Designing a nanobody against a bacterial winged helix regulator

How does a binder grip a mostly helical surface where oily side chains sit among polar ones? Burying the first kind pays, while burying the second costs hydrogen bonds to water. The target here is a bacterial two-component transcriptional regulator of the winged helix family, and the binder is a nanobody. Every structure and change in binding below comes from a model's prediction of the interface, not from measurement.

Target sequence: MVDAGDLVIDLGAATVTRAGERVHLTPREWGVLQMLVAHRGRLVTQRQLLQTVWGPAYTEETQYLRVYMGQLRRKLETDPAHPRHLITEAGRGYRFEVPAAGERPSEDR

Starting binder: QVQLVETGGGLVQPGGSLRLSCTASGFIVFFISMTWYRQAPGKQRELVAVIQAFDDKTNYTDSVRGRFTISRDNTKNMVYLQMNSLKPEDTAVYYCNVYGTDSWGQGTQVTVSS

Backbone model:
């Protein structure tokens, strides 16, 4: 179980809640999310995500990842345009971040 | 964190069979493609078998096709490699992994000797 404050992810039970509310993810969305969460804090490359979730023949179809990352951000981020957890590493891949315990972003800025 | 533990290796005669098991924790094997690799002494690690996410399509390196079967048990979150008609050339340490990662467990030794 990964507790990221407003986002709680249980990989074993395949459940995720945001602000206490269950969020539905499709199987492919789960595949992407769990790879990022399992390697949290570390880069997961575009190629690794494609091959792991879509299959070994998928090496350059980065558009699929962009679509699914957009879907995940809309479901899991407070502000999808400024993600706090689902981070793009431009040209390389993606990373899942867990903010330091008790840290809150400034709401008045 | 992701953890993969391989078991089931051993010493076997040519023509014999073994079933390797891979226990996964920290993720669900159904949602991603899983692999078996092997590494013989002095050789590079080579891909042996893949089972794809969701549809369970399988693929094998040519030297094991028809003899080895990759499968998974989603209720136990485990992946298997059934190895039949074993040959001395199959002697290696076998590793279970998520396709494309650099994180490796200890593996399980398979030794085929006459």
């Amino acid at each position: 179980m990964v507790d990221a404050g407003d986002l709680v992810i249980d990989l074993g039970a395949a459940t995720v809640t945001r602000a206490g509310e269950r969020v539905h993810l499709t199987p492919r969305e789960w595949g992407v999310l769990q790879m990022l969460v399992a390697h949290r804090g570390r880069l997961v490359t575009q190629r690794q995500l494609l091959q792991t979730v879509w299959g070994p023949a998928y090496t350059e179809e980065t558009q699929y990842l962009r679509v699914y990352m957009g879907q995940l951000r809309r479901k899991l981020e407070t502000d999808p345009a400024h993600p706090r957890h689902l981070i793009t590493e431009a040209g390389r891949g993606y990373r899942f971040e867990v903010p330091a315990a008790g840290e809150r972003p400034s709401e008045d800025r | 964190q992701v953890q993969l533990v391989e078991t089931g290796g051993g010493l076997v005669q040519p023509g014999g069979s073994l079933r390797l098991s891979c226990t996964a924790s920290g993720f669900i094997v159904f949602f991603i493609s899983m692999t078996w690799y092997r590494q013989a002494p002095g050789k590079q690690r080579e891909l042996v078998a893949v089972i794809q996410a969701f549809d369970d399509k399988t693929n094998y390196t040519d030297s094991v096709r028809g003899r080895f079967t990759i499968s998974r048990d989603n209720t136990k979150n485990m992946v298997y490699l059934q190895m039949n008609s074993l040959k001395p050339e199959d002697t290696a340490v076998y590793y279970c992994n998520v396709y494309g990662t650099d994180s490796w467990g200890q593996g399980t030794q398979v030794t085929v000797s006459s």

Numbering runs sequentially along each chain, not by an antibody scheme. All swaps are in the binder, whose binding loops are CDR1, CDR2 and CDR3.

1. Binder F31, in CDR1, rests against target P27, W30 and Q34. Is F to H at position 31 harmful or helpful? Harmful, the prediction says, so the starting design stays. The variant cannot be placed reliably; in this loop, the smaller, more polar ring may give up useful packing.

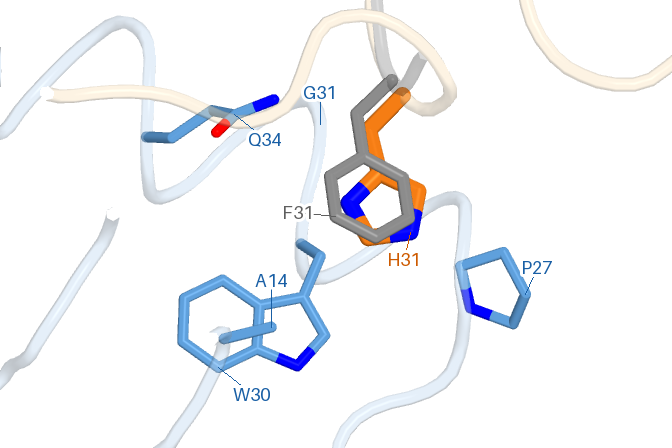
F to H at position 31 near target P27, W30 and Q34, with the old side chain gray, the new orange and target residues blue. Each close-up shows one of several predicted models, with close polar atoms joined by dashes; the text counts only contacts that most of the models share.

2. Binder G26 grazes target L11, while F54 in CDR2 lies against target P27 and R28. Is G to T at position 26, with F to K at position 54, a gain or a loss? Seemingly neither: predicted binding is about level, and neither swap is kept. No dependable structure emerges to explain why.

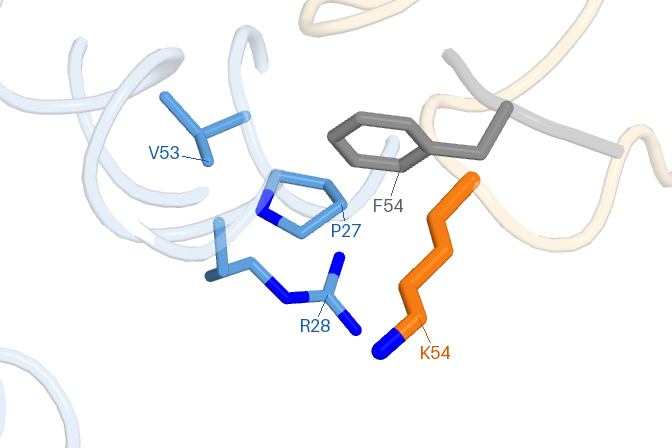
F to K at position 54, beside target P27, R28 and V53.

3. What is the effect of G to P at position 26, replacing the glycine that skims target L11? Favourable: predicted binding improves, making this the best design so far. Proline meets target L11 and A38, binder F27 gains target M35 and A38, and binder T101 also reaches that methionine. Proline probably adds nonpolar surface while steadying CDR1.

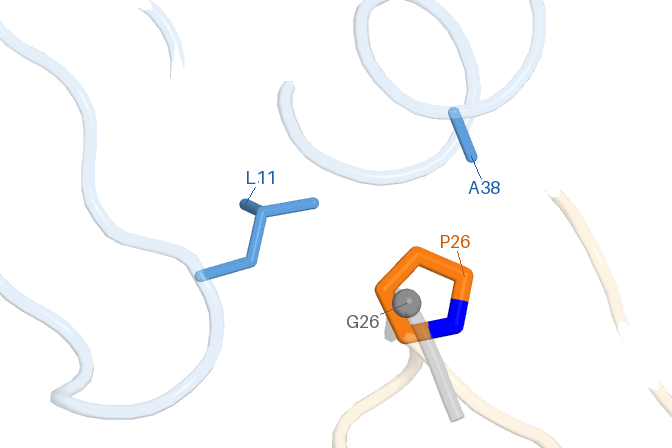
G to P at position 26, beside target L11 and A38.

4. Binder S33 hydrogen-bonds to the backbone of target T52 through both backbone and side chain, and binder F54 covers target P27 and R28. Does S to D at position 33, with F to M at position 54, at least match the best design so far? No, it is predicted to fall far short, with no trustworthy placement. A carboxylate facing a backbone carbonyl is a plausible cause, though the swaps are not separated.

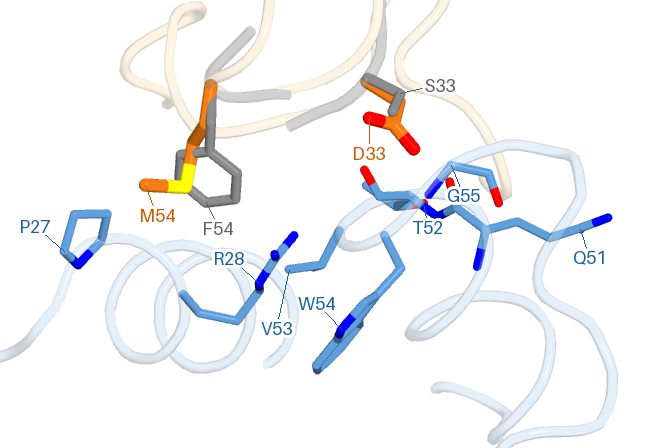
S to D at position 33 and F to M at position 54, laid onto the earlier pose near target P27, R28 and T52.

5. Binder F54 touches target P27 and R28, while Y99 in CDR3 touches target Q51 and P56 and bonds through its backbone to target T52. Is F to L at position 54, with Y to D at position 99, harmful or helpful? Helpful in the model, and both carry forward. Those contacts persist, and D99 adds a backbone-to-backbone bond with target T52, although binder S33 loses its side-chain bond. Neither position appears to require an aromatic ring.

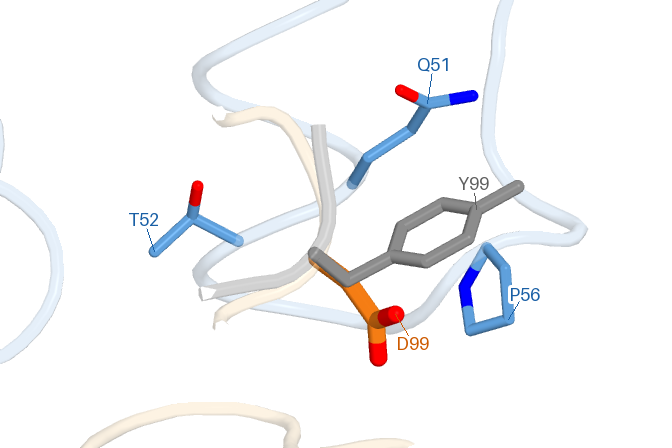
Y to D at position 99, beside target Q51, T52 and P56.

6. Binder F27 contacts target Q34, M35 and A38; binder I28, target L11, A14 and Q34; and binder D99, target Q51, T52 and P56. Do F to L at position 27, I to T at position 28 and D to Y at position 99 make a gain or a loss? A computed gain, and all are kept. L27 retains target Q34 and M35, while T28 keeps only the backbone bond to target Q34. Y99 gives up the extra backbone bond, binder S33 recovers its side-chain bond, and binder I32 meets target M35. CDR1 may sit better, but no single swap can claim the credit.

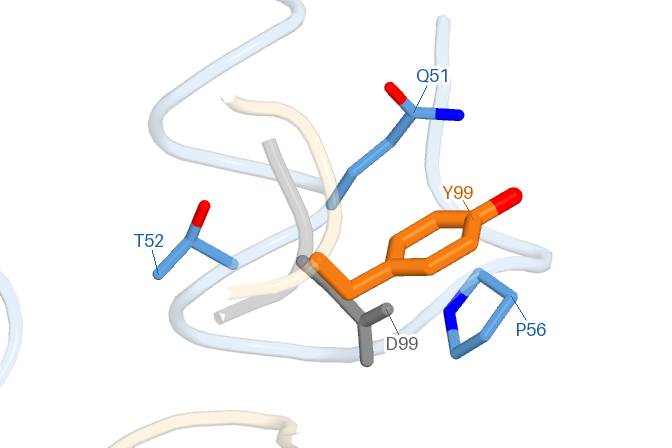
D to Y at position 99, beside target Q51, T52 and P56.

7. Binder F31 now leans on target P27 and W30, and binder I32 on target M35 and T52. How does F to H at position 31, with I to V at position 32, affect binding? Favourably, by prediction, and this becomes the best design so far. Both positions keep their partners, while new hydrogen bonds join binder T28 to target W30 and Q34, and the backbone of binder G100 to target Q48. The smaller side chains may let their neighbours settle closer.

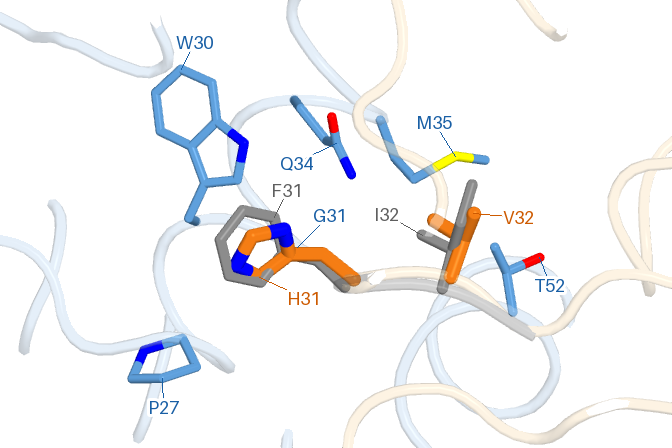
F to H at position 31 and I to V at position 32, near target P27, W30, M35 and T52.

8. Binder H31 touches target P27 and W30, and binder Y99 lies along target Q51 and P56. Does H to L at position 31, with Y to Q at position 99, keep up with the best design so far? No, its modelled binding falls short. Q99 preserves the tyrosine's contacts and L31 adds target G31 and Q34, but binder T28 and S33 lose their side-chain hydrogen bonds. The extra packing seems a poor trade.

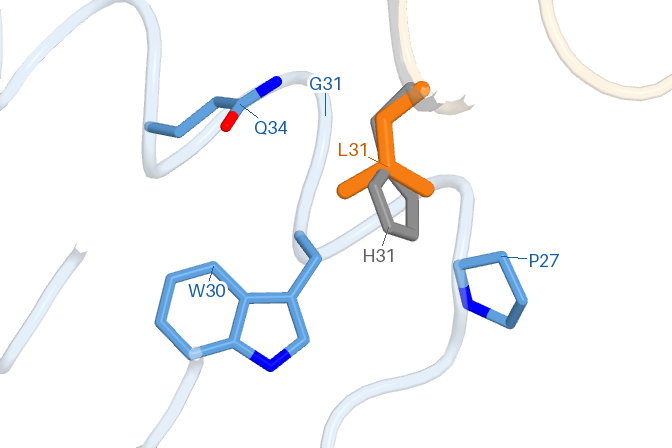
H to L at position 31, among target P27, W30, G31 and Q34.

9. Binder L27 meets target Q34 and M35, binder L54 meets target P27 and R28, and binder G100 bonds to target Q48. Are L to N at position 27, L to F at position 54 and G to P at position 100 a gain or a loss? A large predicted loss, with no reliable complex. Asparagine may suit the methionine poorly, or proline may distort CDR3; the cause is unresolved.

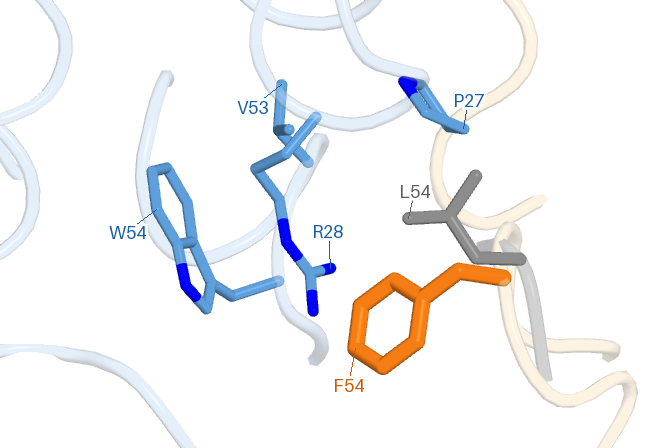
L to F at position 54, laid onto the earlier pose near target P27 and R28.

10. Binder H31 contacts target P27 and W30; binder V32, target M35 and T52; and binder Y99, target Q51, T52 and P56. What follows from H to F at position 31, V to L at position 32 and Y to P at position 99? Predicted binding suffers badly. All three keep their partners and L32 adds target Q34, yet binder T28 loses its side-chain bonds and binder Q1 its backbone bond to target A38. Added bulk may displace CDR1.

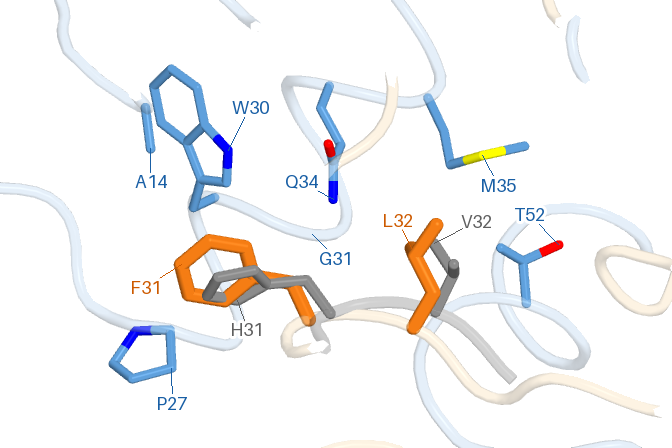
H to F at position 31 and V to L at position 32, near target W30, Q34, M35 and T52.

11. Binder L54 rests on target P27 and R28. Is L to R at position 54 harmful or helpful? Very harmful, according to the model. Arginine adds a hydrogen bond to the backbone of target V53 but brings its positive charge close to target R28, and binder T28 loses its side-chain bonds. Repulsion probably outweighs the new contact. Lysine's neutral showing in step 2 came in another background, alongside a second swap.

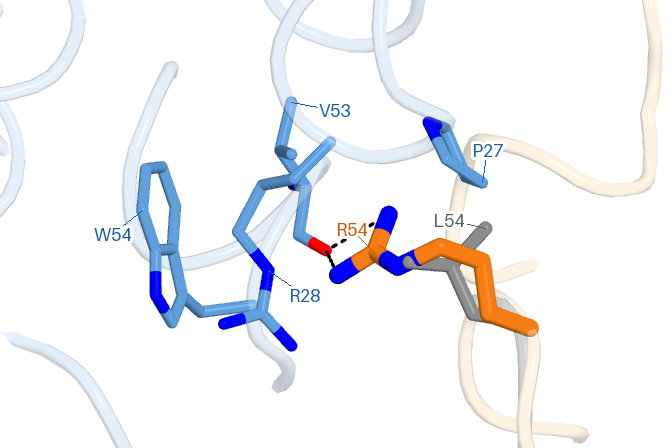
L to R at position 54, beside target P27, R28 and V53.

12. Binder V32 sits against target M35 and T52. Does V to L at position 32, alone, equal the best design so far? No, it is computed to fall well below. Leucine additionally reaches target G31, Q34 and V53, but hydrogen bonds to target W30, A38 and Q48 disappear. The longer side chain likely acts as a wedge.

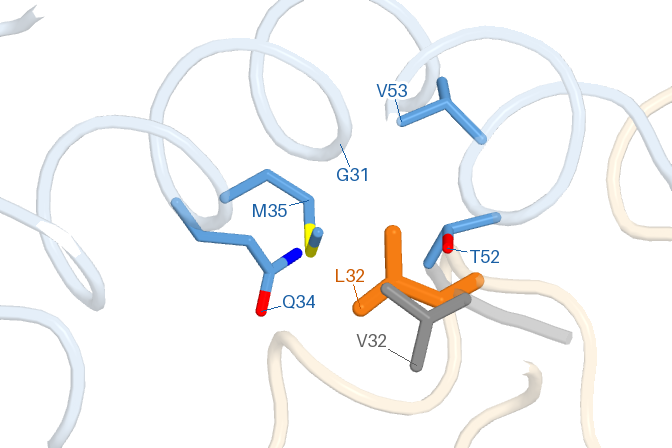
V to L at position 32, among target G31, Q34, M35, T52 and V53.

13. Binder L27 lies on target Q34 and M35, and binder Y99 on target Q51 and P56. Is L to F at position 27, with Y to F at position 99, a gain or a loss? A heavy loss in the prediction, which leaves the docking uncertain. Phenylalanine at 27 served earlier designs, so it may fit the remodelled loop less well, but the missing tyrosine hydroxyl could also matter.

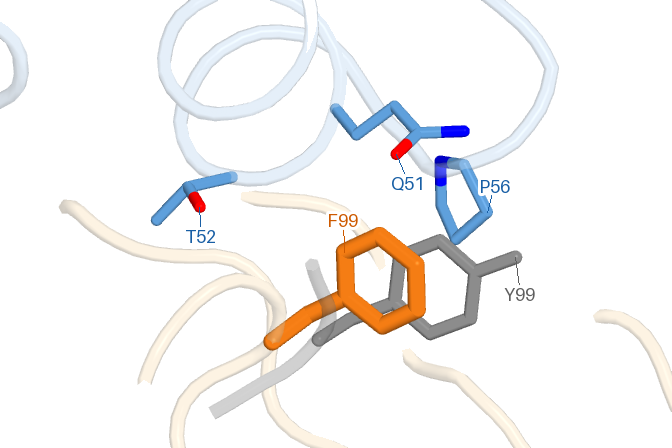
Y to F at position 99, beside target Q51, T52 and P56.

14. Binder H31 and V32 together cover target P27, W30, M35 and T52. What is the effect of H to Y at position 31 with V to P at position 32? Strongly unfavourable for modelled binding, and no convincing arrangement is found. Tyrosine may crowd the site, while proline may bend the backbone beside binder S33.

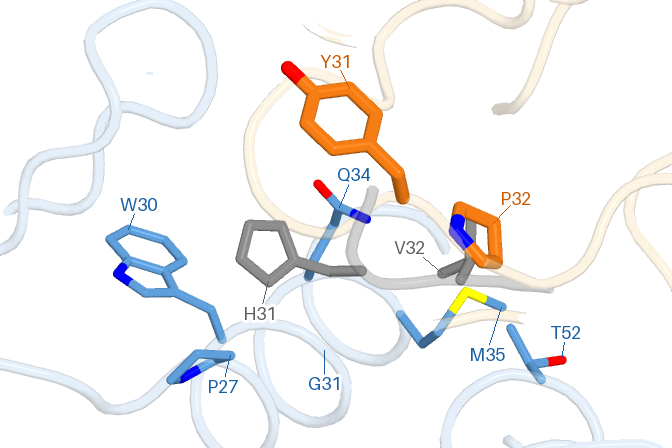
H to Y at position 31 and V to P at position 32, near target P27, W30, M35 and T52.

15. Binder Q52 touches target G55, binder V98 just brushes target T52, and binder Y99 contacts target Q51, T52 and P56. Are Q to Y at position 52, V to F at position 98 and Y to H at position 99 together favourable? No, expected binding drops sharply. Two added rings may be too bulky, though without a credible structure that remains a guess.

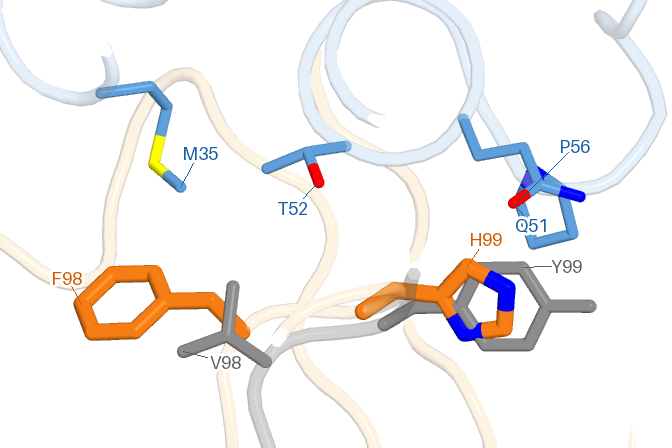
Y to H at position 99 and V to F at position 98, near target M35, Q51, T52 and P56.

16. Binder V32 presses on target M35 and T52, and binder S33 bonds to the latter's backbone. Does V to T at position 32, with S to N at position 33, hold level with the best design so far? No, the prediction puts it far behind. N33 bonds to the backbones of target Q51 and T52, but the new threonine makes only glancing contact, and binder G100 loses target Q48. An extra hydrogen bond apparently cannot replace snug nonpolar packing.

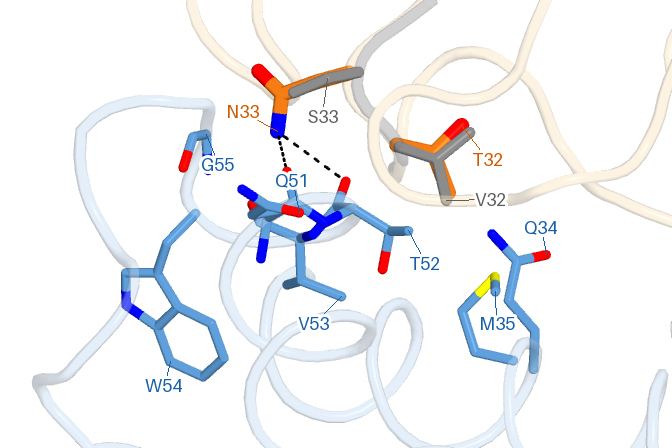
V to T at position 32 and S to N at position 33, near target M35, Q51 and T52.

17. Binder P26 nestles against target L11 and A38. Is P to M at position 26 harmful or helpful? Harmful, as modelled. Methionine keeps only target L11, binder Q1 loses its bond to target A38, and binder L27 leaves target Q34. As in step 3, proline's rigid ring seems to organise its neighbours.

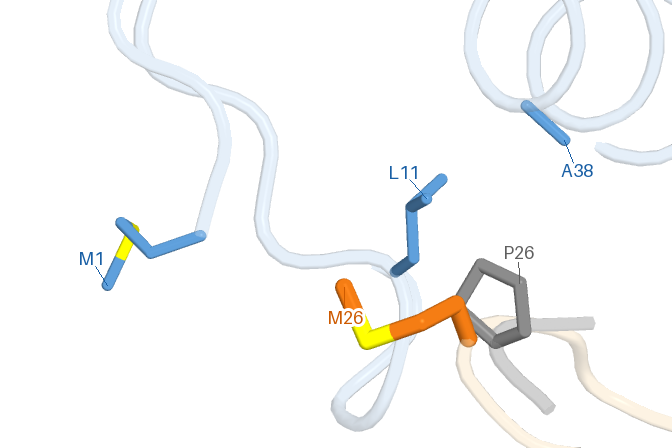
P to M at position 26, beside target M1, L11 and A38.

18. Binder H31 lies against target P27 and W30. Is H to F at position 31, alone, a gain or a loss? A large computed loss. Phenylalanine adds target Q34, but binder T28 loses both side-chain bonds and binder Q52 leaves target G55. This reverses the preference of step 1, perhaps because histidine pays only once the surrounding loop, with threonine at 28, can form those bonds.

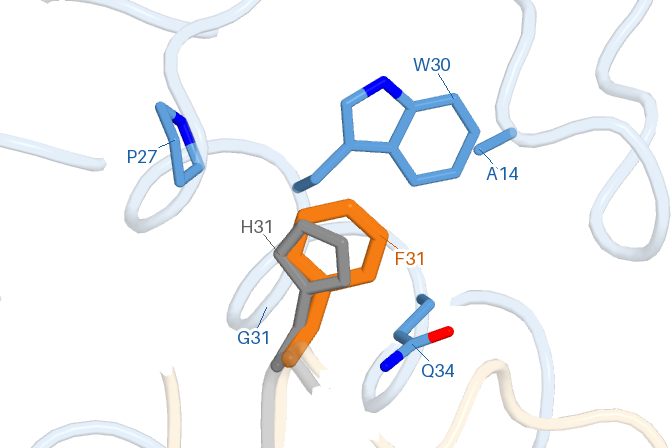
H to F at position 31, beside target P27, W30 and Q34.

The best design overall comes from step 7 and is predicted to bind far better than the start, with a confidently modelled interface. Its new residues are P26, L27, T28, H31, V32 and L54.

Final binder: QVQLVETGGGLVQPGGSLRLSCTASPLTVFHVSMTWYRQAPGKQRELVAVIQALDDKTNYTDSVRGRFTISRDNTKNMVYLQMNSLKPEDTAVYYCNVYGTDSWGQGTQVTVSS

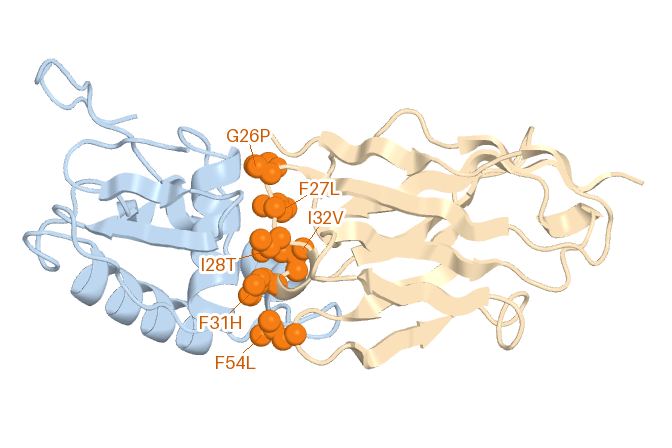
The final complex, with the target pale blue, the binder pale orange and side chains that differ from the start as orange spheres.

The predictions favour an interface carried mainly by CDR1. They prefer rigid proline at binder position 26 against target L11 and A38, and compact, nonpolar valine at 32 against target M35 and T52. Threonine at 28 bonds to target W30 and Q34, apparently helped by histidine at 31, and small, polar serine at 33 holds the backbone of target T52. Leucines at 27 and 54 supply packing, though neither is introduced alone. In CDR3, binder Y99 and G100 offer backbone bonds to target T52 and Q48, and several side chains at 99 keep the same contacts.

The predictions disfavour arginine at 54 beside target R28, leucine at 32, methionine at 26 and, once the loop is remodelled, phenylalanine at 31. A side chain that touches more of this target is generally a poor bargain if its neighbours lose their hydrogen bonds.